# Side-chain swaps in a minibinder against flavodoxin

The target is flavodoxin from Bacillaceae.

Target sequence: MSNFLVLYASVTGNTELMANAVVNYLKQYDHNHNVDIKEFDVDKINVRDLPNYDAVLLGVYTWTDGELPFEVEDFYDELDDIDMTGVACGVFGSGDQFYDVFCGAVDIMYERMEEIGAAMIPIKVKADLDPNEEEAKQCKELAESVIRTVSQMNVVL

Starting binder sequence: DYERYVDLAEILIEVIEELLEMLRENEETGDEEEREWILRRLEENIEMLRHFVEVAIRLARNQ

Predicted structure:
């Protein structure tokens, strides 16, 4: 039984739509998976719980300056204290192509999780406002890749 | 921080002004795809502006 966390920040609902899509694809592939879904500033999030999951999928929106959402900043800083070795991780999010730095928060979070040892899924799903059909396919591909990575890690062990 | 949210709100005001000017210019071309592109962004940026202003108001009241 694999334990997945989908954790996201959303204001206009676009990243939430992506998170819900990822959750649905994770559940479709194996009914024995446990999938927790949590939202920044809505649910209680203890960063020290992350290494207890087999995989963590992070959704972060980007608006204006390409930086992280305000509600994600303390979480980001607290990651210094943890080691994500053995945990698969993927990152996704929505932004607005009108701004110079498109979906920069996705890149920032991806690099952060990689730095602390997570096995990163190289698919970064970036949507311009609400996800279109191609971006929904990428959310599916992200979920599939995470499941394969977790399965491969379990076989070796 | 209060000042960060005021700054973000001011950026969004400038973006909304630019999008409105683009909408005026679009009336001359009549490009329907471009018009919908602009309108989607106006709706989203207005919602984000409301959010940043609401946060700024809350922080100002707690200073």
């Amino acid at each position: 039984m694999s334990n997945f966390l989908v954790l996201y920040a959303s204001v206009t609902g676009n990243t939430e739509l992506m998170a819900n899509a990822v959750v649905n694809y994770l559940k479709q592939y194996d009914h024995n998976h446990n999938v927790d879904i949590k939202e920044f500033d809505v649910d209680k999030i203890n960063v020290r719980d992350l290494p207890n999951y087999d995989a963590v999928l992070l959704g972060v929106y980007t608006w204006t300056d390409g930086e992280l959402p305000f509600e994600v900043e303390d979480f980001y800083d607290e990651l210094d204290d943890i080691d994500m070795t053995g945990v698969a991780c993927g990152v996704f999010g929505s932004g607005d192509q009108f701004y110079d730095v498109f979906c920069g928060a996705v890149d920032i979070m991806y690099e952060r999780m990689e730095e602390i040892g997570a096995a990163m899924i190289p698919i970064k799903v970036k949507a311009d406002l609400d996800p279109n059909e191609e971006e929904a396919k990428q959310c599916k591909e992200l979920a599939e890749s995470v499941i394969r990575t977790v399965s491969q890690m379990n076989v070796v062990l | 921080d209060y000042e960060r949210y005021v700054d973000l709100a001011e950026i969004l005001i400038e973006v909304i002004e630019e999008l409105l000017e683009m909408l005026r210019e679009n009336e001359e071309t009549g490009d329907e795809e471009e018009r919908e592109w602009i309108l989607r962004r106006l709706e989203e940026n207005i919602e984000m502006l409301r959010h940043f202003v609401e946060v700024a108001i809350r922080l100002a009241r707690n200073q």

All structures and binding effects described here are inferred by computation, not observed in experiments.

## 1. Arginine 41 to threonine

Arg41, in the binder's second helix, forms salt bridges with the target's Asp96 and Asp128 and rests against its Leu129. What happens if this arginine becomes threonine?

The variant is expected to be a far weaker binder than the starting design, which remains our reference for comparison. No reliable bound arrangement emerges. Threonine is probably too short to reach the aspartates.

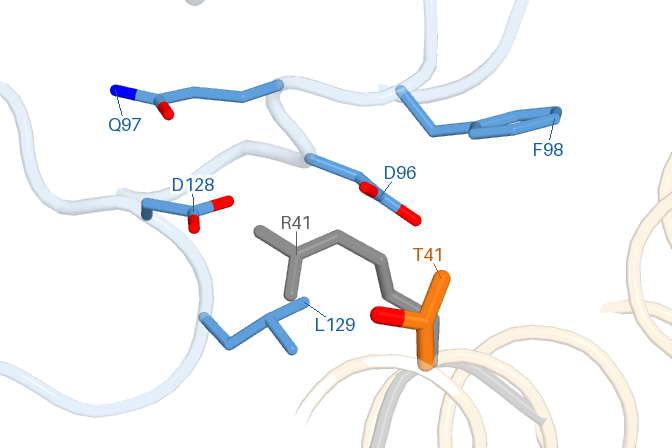
Arginine 41 to threonine, overlaid on the reference pose near target Asp96, Asp128 and Leu129, with the old side chain gray, the new one orange and target residues blue. These views use one predicted model apiece and draw its polar contacts as dashes; a bond that most other predictions lack is treated as absent in the text.

## 2. Leucine 12 to tryptophan

In the binder's first helix, Leu12 lies against the target's Trp63 and Thr64. How does tryptophan fare here?

We again expect a far weaker binder, and the reference stays. The model cannot place this variant with confidence, perhaps because the large indole ring does not fit the space leucine fills.

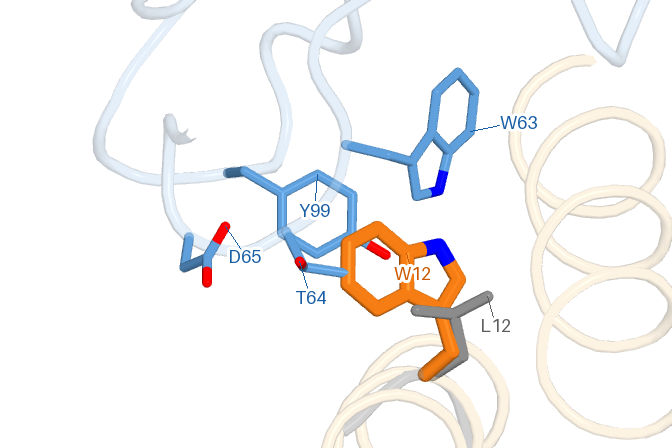
Leucine 12 to tryptophan, overlaid on the reference pose near target Trp63 and Thr64.

## 3. Methionine 48 to glutamine

Met48, on the second helix, touches the target's Val11, Thr12, Tyr61 and Trp63. What does a swap to glutamine do?

It is expected to give a weaker binder and is dropped. Gln48 retains only Trp63. Although similar in length to methionine, glutamine ends in a polar amide, which likely suits this largely hydrophobic patch poorly.

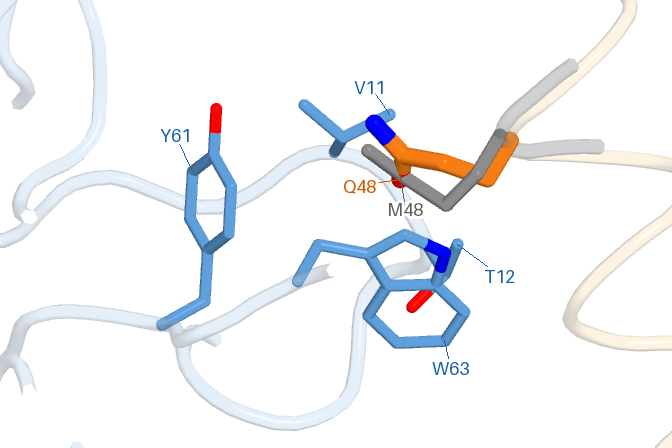
Methionine 48 to glutamine, with target Val11, Thr12, Tyr61 and Trp63.

## 4. Arginine 41 to aspartate

Return to the binder's Arg41, which pairs with target Asp96 and Asp128. What if it becomes aspartate?

A weaker binder is expected, so arginine stays. Asp41 puts a negative charge near Asp96, while the binder's Asn45 loses its hydrogen bond to that residue and its Met22 leaves target Phe98. Repulsion probably contributes, but neutral threonine fares worse still, so charge cannot be the whole explanation.

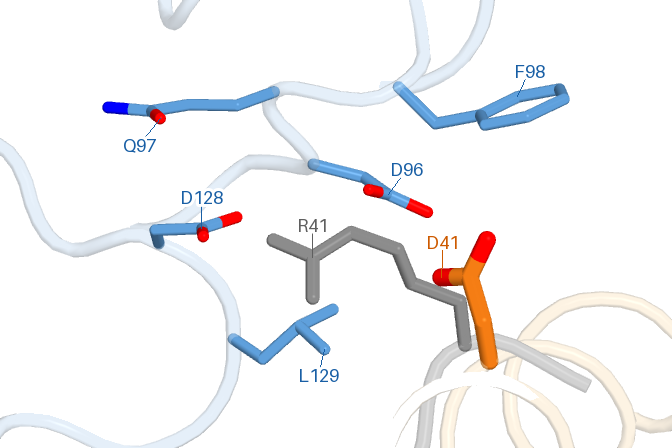
Arginine 41 to aspartate, with target Asp96, Asp128 and Leu129.

## 5. Leucine 8 to glutamine and glutamate 44 to histidine

The binder's Leu8, in the first helix, contacts target Thr64. Its Glu44, in the second, hydrogen-bonds to target Thr12 and Asn14 and touches Trp63 and Leu129. What follows if they become glutamine and histidine, respectively?

The pair is expected to make a stronger binder and becomes the reference. Gln8 lies against Trp63 and Phe70. His44 keeps the Thr12 bond and contacts Thr12, Asp96 and Leu129. Elsewhere, the binder's Arg4 and Phe52 reach Phe70, while its Leu12 and Asn45 lose contacts with Trp63. Removing a negative charge near the target's aspartates may help, but neither swap can be credited alone.

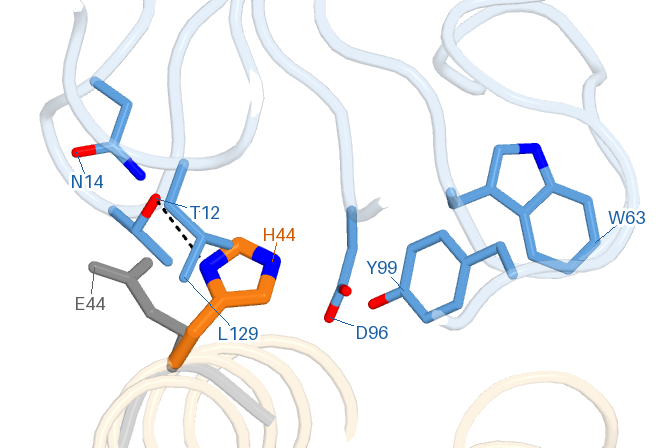
Glutamate 44 to histidine, with target Thr12, Asn14, Asp96 and Leu129.

## 6. Leucine 19 to alanine

Leu19, on the binder's first helix, meets the target's Phe98. Where does alanine leave us?

It leaves us with what is expected to be a weaker binder, so leucine is retained. Ala19 still touches Phe98, and the binder's Arg41 now does too, but a methyl group presumably covers the ring less well.

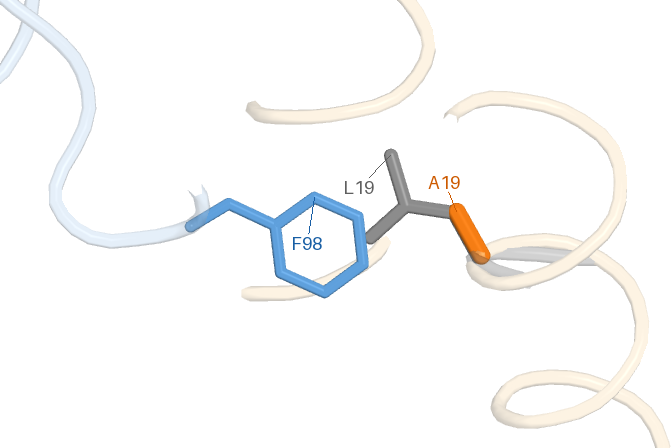
Leucine 19 to alanine, with target Phe98.

## 7. Glutamate 47 to aspartate

The second helix's Glu47 rests on target Thr12. What comes of shortening it to aspartate?

The variant is expected to be a comparable binder, and the reference is unchanged. Asp47 only grazes Thr12, suggesting that this contact contributes little.

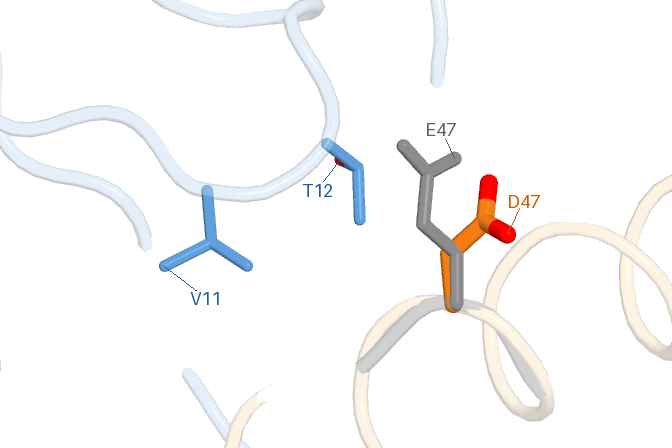
Glutamate 47 to aspartate, with target Val11 and Thr12.

## 8. Arginine 41 to histidine

The binder's Arg41 still bridges target Asp96 and Asp128 and touches Leu129. How does histidine compare?

This design is expected to be a stronger binder and takes over as the reference. His41 hydrogen-bonds to Asp128 and stays against Leu129. The binder's Arg4 and Tyr5 gain contact with target Trp63 and its Gln8 bonds to the Thr64 backbone, although its Phe52 leaves Phe70. The salt bridges thus appear dispensable. Histidine may offer enough reach and a hydrogen-bond donor, a combination threonine and aspartate lack.

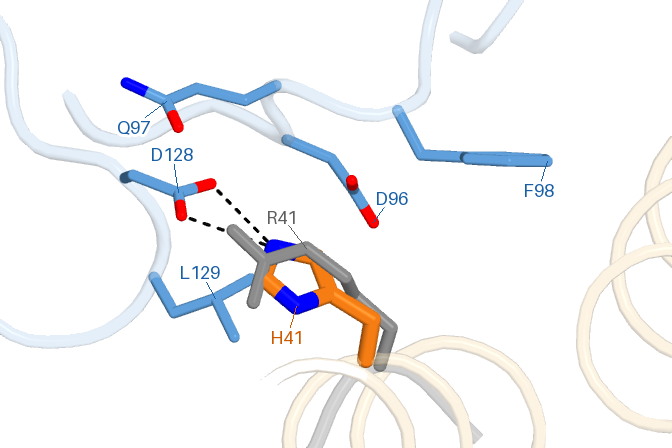
Arginine 41 to histidine, with target Asp96, Asp128 and Leu129.

## 9. Histidine 51 to valine

Further along the second helix, His51 touches target Val11. What is the effect of valine here?

We expect an equivalent binder and keep histidine. Val51 preserves the contact, so the ring seems unnecessary. The binder's Val15 gains target Tyr99, while its Met48 loses Tyr61 and its His44 loses a hydrogen bond that it makes to Asp96 in the reference.

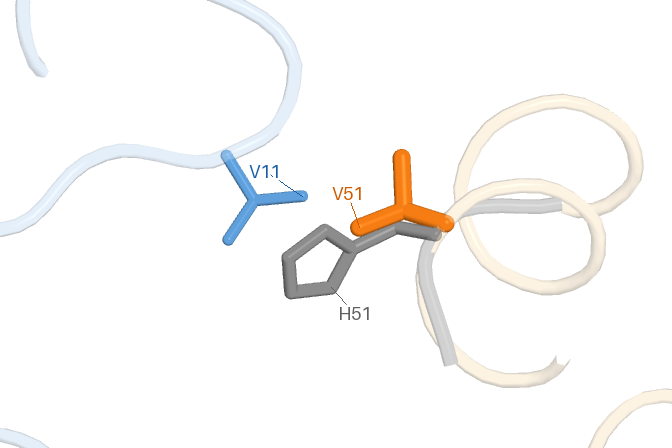
Histidine 51 to valine, with target Val11.

## 10. Leucine 19 to isoleucine

Consider the binder's Leu19 again, against target Phe98. What about its isomer, isoleucine?

The expectation is a weaker binder, and the swap is discarded. Ile19 still meets Phe98, and other binder residues gain contacts with Phe98 and Tyr99, so the contacts do not explain the decline. Together with alanine, this suggests that leucine's shape matters as well as its size.

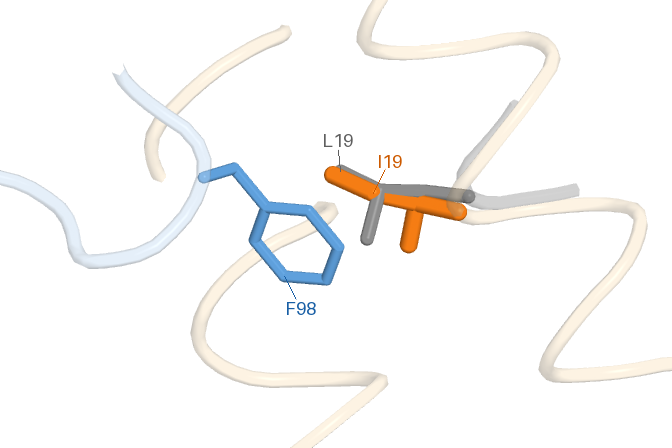
Leucine 19 to isoleucine, with target Phe98.

## 11. Glutamate 47 to aspartate

With His41 in place, the binder's Glu47 still lies on target Thr12. How does aspartate do in this setting?

Once more it is expected to be a similar binder, and glutamate stays. Asp47 scarcely reaches Thr12, and the bond from binder His44 to target Asp96 disappears. Neither contact seems essential.

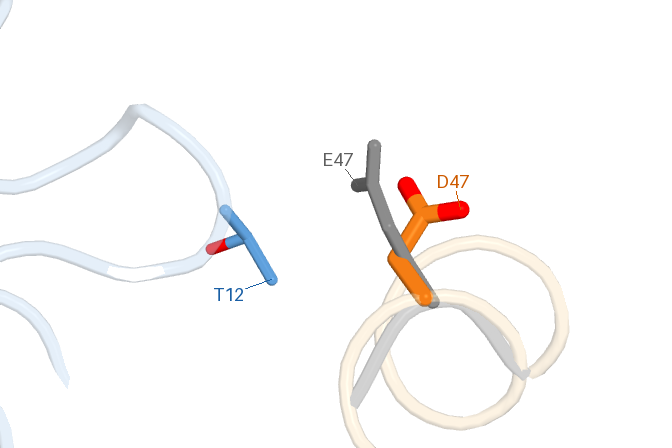
Glutamate 47 to aspartate, with target Thr12.

## 12. Glutamine 8 to leucine and glutamate 18 to tyrosine

On the first helix, Gln8 touches target Trp63 and hydrogen-bonds to both the backbone and side chain of Thr64, while Glu18 lies on target Phe98. What if position 8 returns to leucine and position 18 becomes tyrosine?

The result is expected to be a much weaker binder, and neither swap is kept. Leu8 contacts Trp63 and Phe70, and Tyr18 remains on Phe98. The binder's Arg4 and Tyr5 leave Trp63 and its Ile11 leaves Thr64, despite new contacts with Tyr99, Asp96 and Asp128 elsewhere. Losing glutamine's hydrogen bonds may unseat this end of the helix, though tyrosine could share the blame.

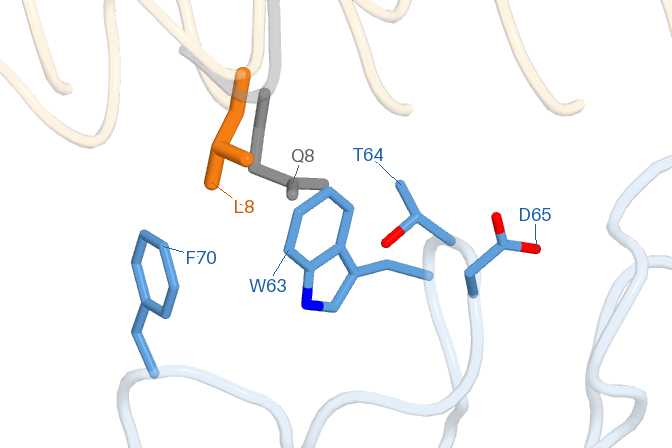
Glutamine 8 to leucine, with target Trp63, Thr64 and Phe70.

## 13. Glutamate 18 to arginine

Now take the binder's Glu18 alone, beside target Phe98. What does reversing its charge with arginine do?

A binder of about equal strength is expected, so the reference holds. Arg18 still lies on Phe98; binder Val15 gains Tyr99, and binder His44 loses its Asp96 bond. The sign of the charge probably matters little, since either side chain can lay its methylene groups against the ring.

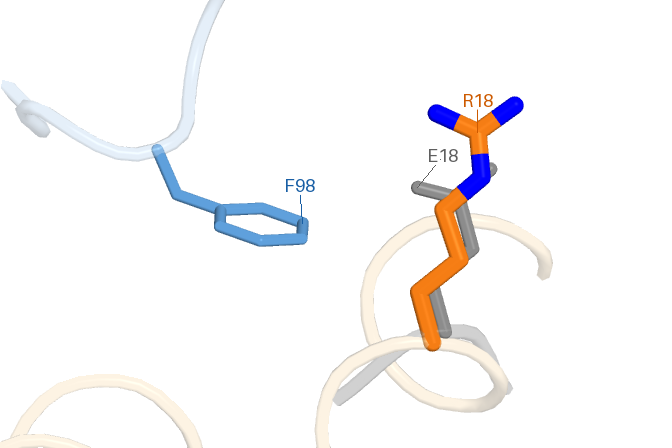
Glutamate 18 to arginine, with target Phe98.

## 14. Valine 15 to alanine

Val15, midway along the binder's first helix, contacts target Phe98. What happens when it is trimmed to alanine?

The variant is expected to be a stronger binder and becomes the reference. Ala15 touches both Phe98 and Tyr99, while the binder's Met22 leaves Phe98. A smaller side chain may let the helix settle against these rings, and alanine also favors helices more than valine does.

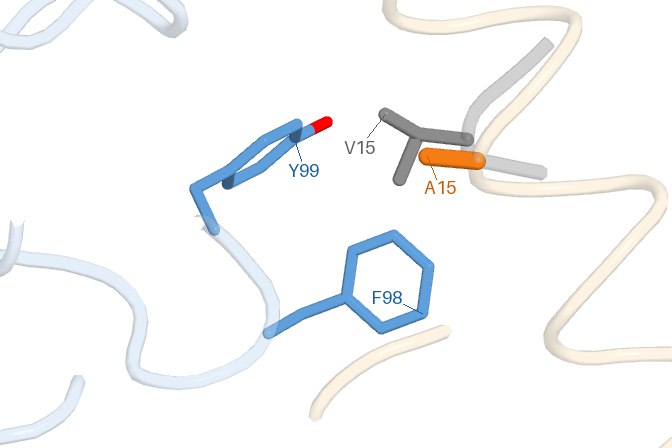
Valine 15 to alanine, with target Phe98 and Tyr99.

## 15. Arginine 4 to tyrosine and phenylalanine 52 to methionine

The first helix's Arg4 forms a salt bridge with target Glu73, and both it and the second helix's Phe52 touch target Trp63. How do tyrosine at 4 and methionine at 52 fare together?

They are expected to yield a weaker binder and are set aside. Tyr4 contacts Trp63 and Phe70, and Met52 stays on Trp63. The missing salt bridge is a plausible cause, but so is the loss of phenylalanine's ring.

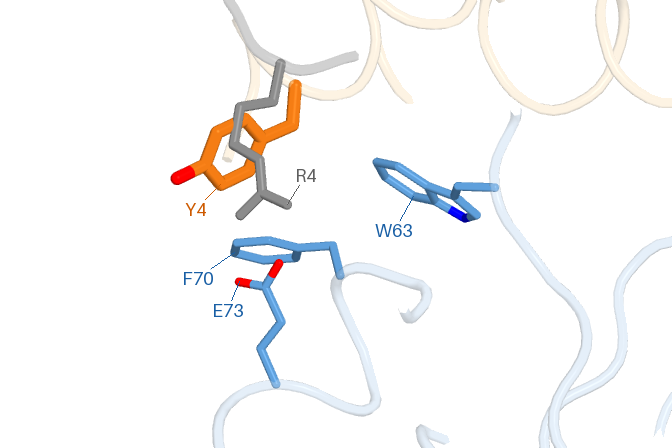
Arginine 4 to tyrosine, with target Trp63, Phe70 and Glu73.

## 16. Aspartate 1 to glycine and glutamate 18 to leucine

Asp1, at the binder's nonhelical tip, just brushes target Phe70, and binder Glu18 rests on Phe98. What do glycine at 1 and leucine at 18 bring?

We expect a weaker binder, so the reference stands. Gly1 has no consistent target contact, Leu18 keeps Phe98, and binder Arg4 gains Phe70. These small shifts neither explain the outcome nor show which swap is responsible.

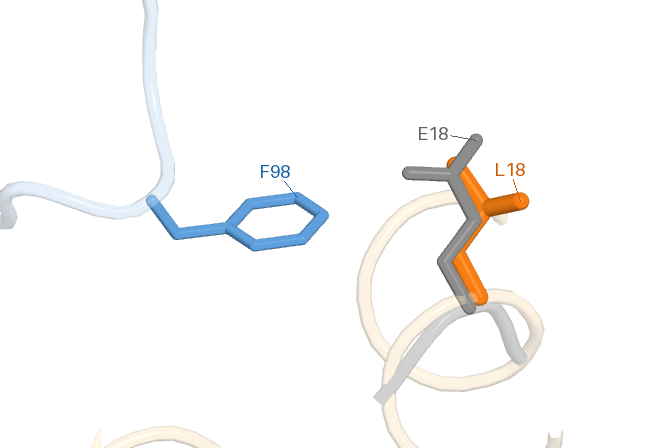
Glutamate 18 to leucine, with target Phe98.

## What this target wants from a binder

The best design comes from step 14 and carries Gln8, Ala15, His41 and His44. It is expected to be a far stronger binder than the starting design, and its interface is modelled with confidence.

Final binder sequence: DYERYVDQAEILIEAIEELLEMLRENEETGDEEEREWILRHLEHNIEMLRHFVEVAIRLARNQ

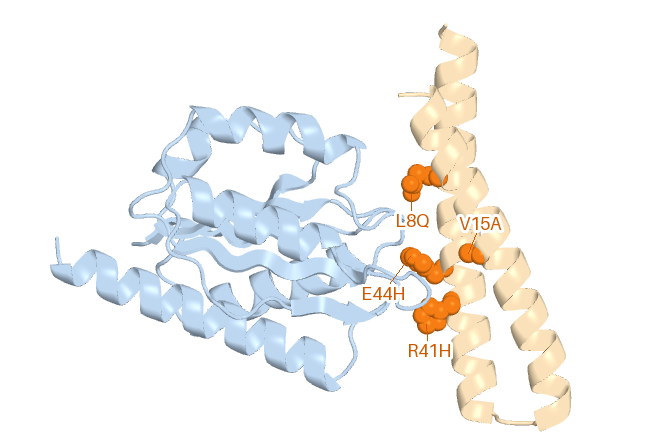
The final complex, with the target pale blue, the binder pale orange and side chains that differ from the start as orange spheres.

On the binder's first helix, the predictions favor a small alanine at 15 and leucine at 19 against target Phe98, with leucine at 12 beside Thr64. They also favor designs with Gln8 hydrogen-bonding to Thr64 and Arg4 pairing with Glu73, although these positions change only in paired swaps.

On the second helix, they favor histidine at 41 bonding to target Asp128 and hydrophobic methionine at 48 against Val11, Thr12 and Tyr61. His44, also from a paired swap, contacts Thr12, Asp96 and Leu129, while the unaltered Arg40 and Asn45 supply polar links to the same acidic loops.

Binder positions 18, 47 and 51 tolerate the single swaps tried. The predictions argue against bulky tryptophan at 12, alanine or isoleucine at 19, short threonine or acidic aspartate at 41, and polar glutamine at 48.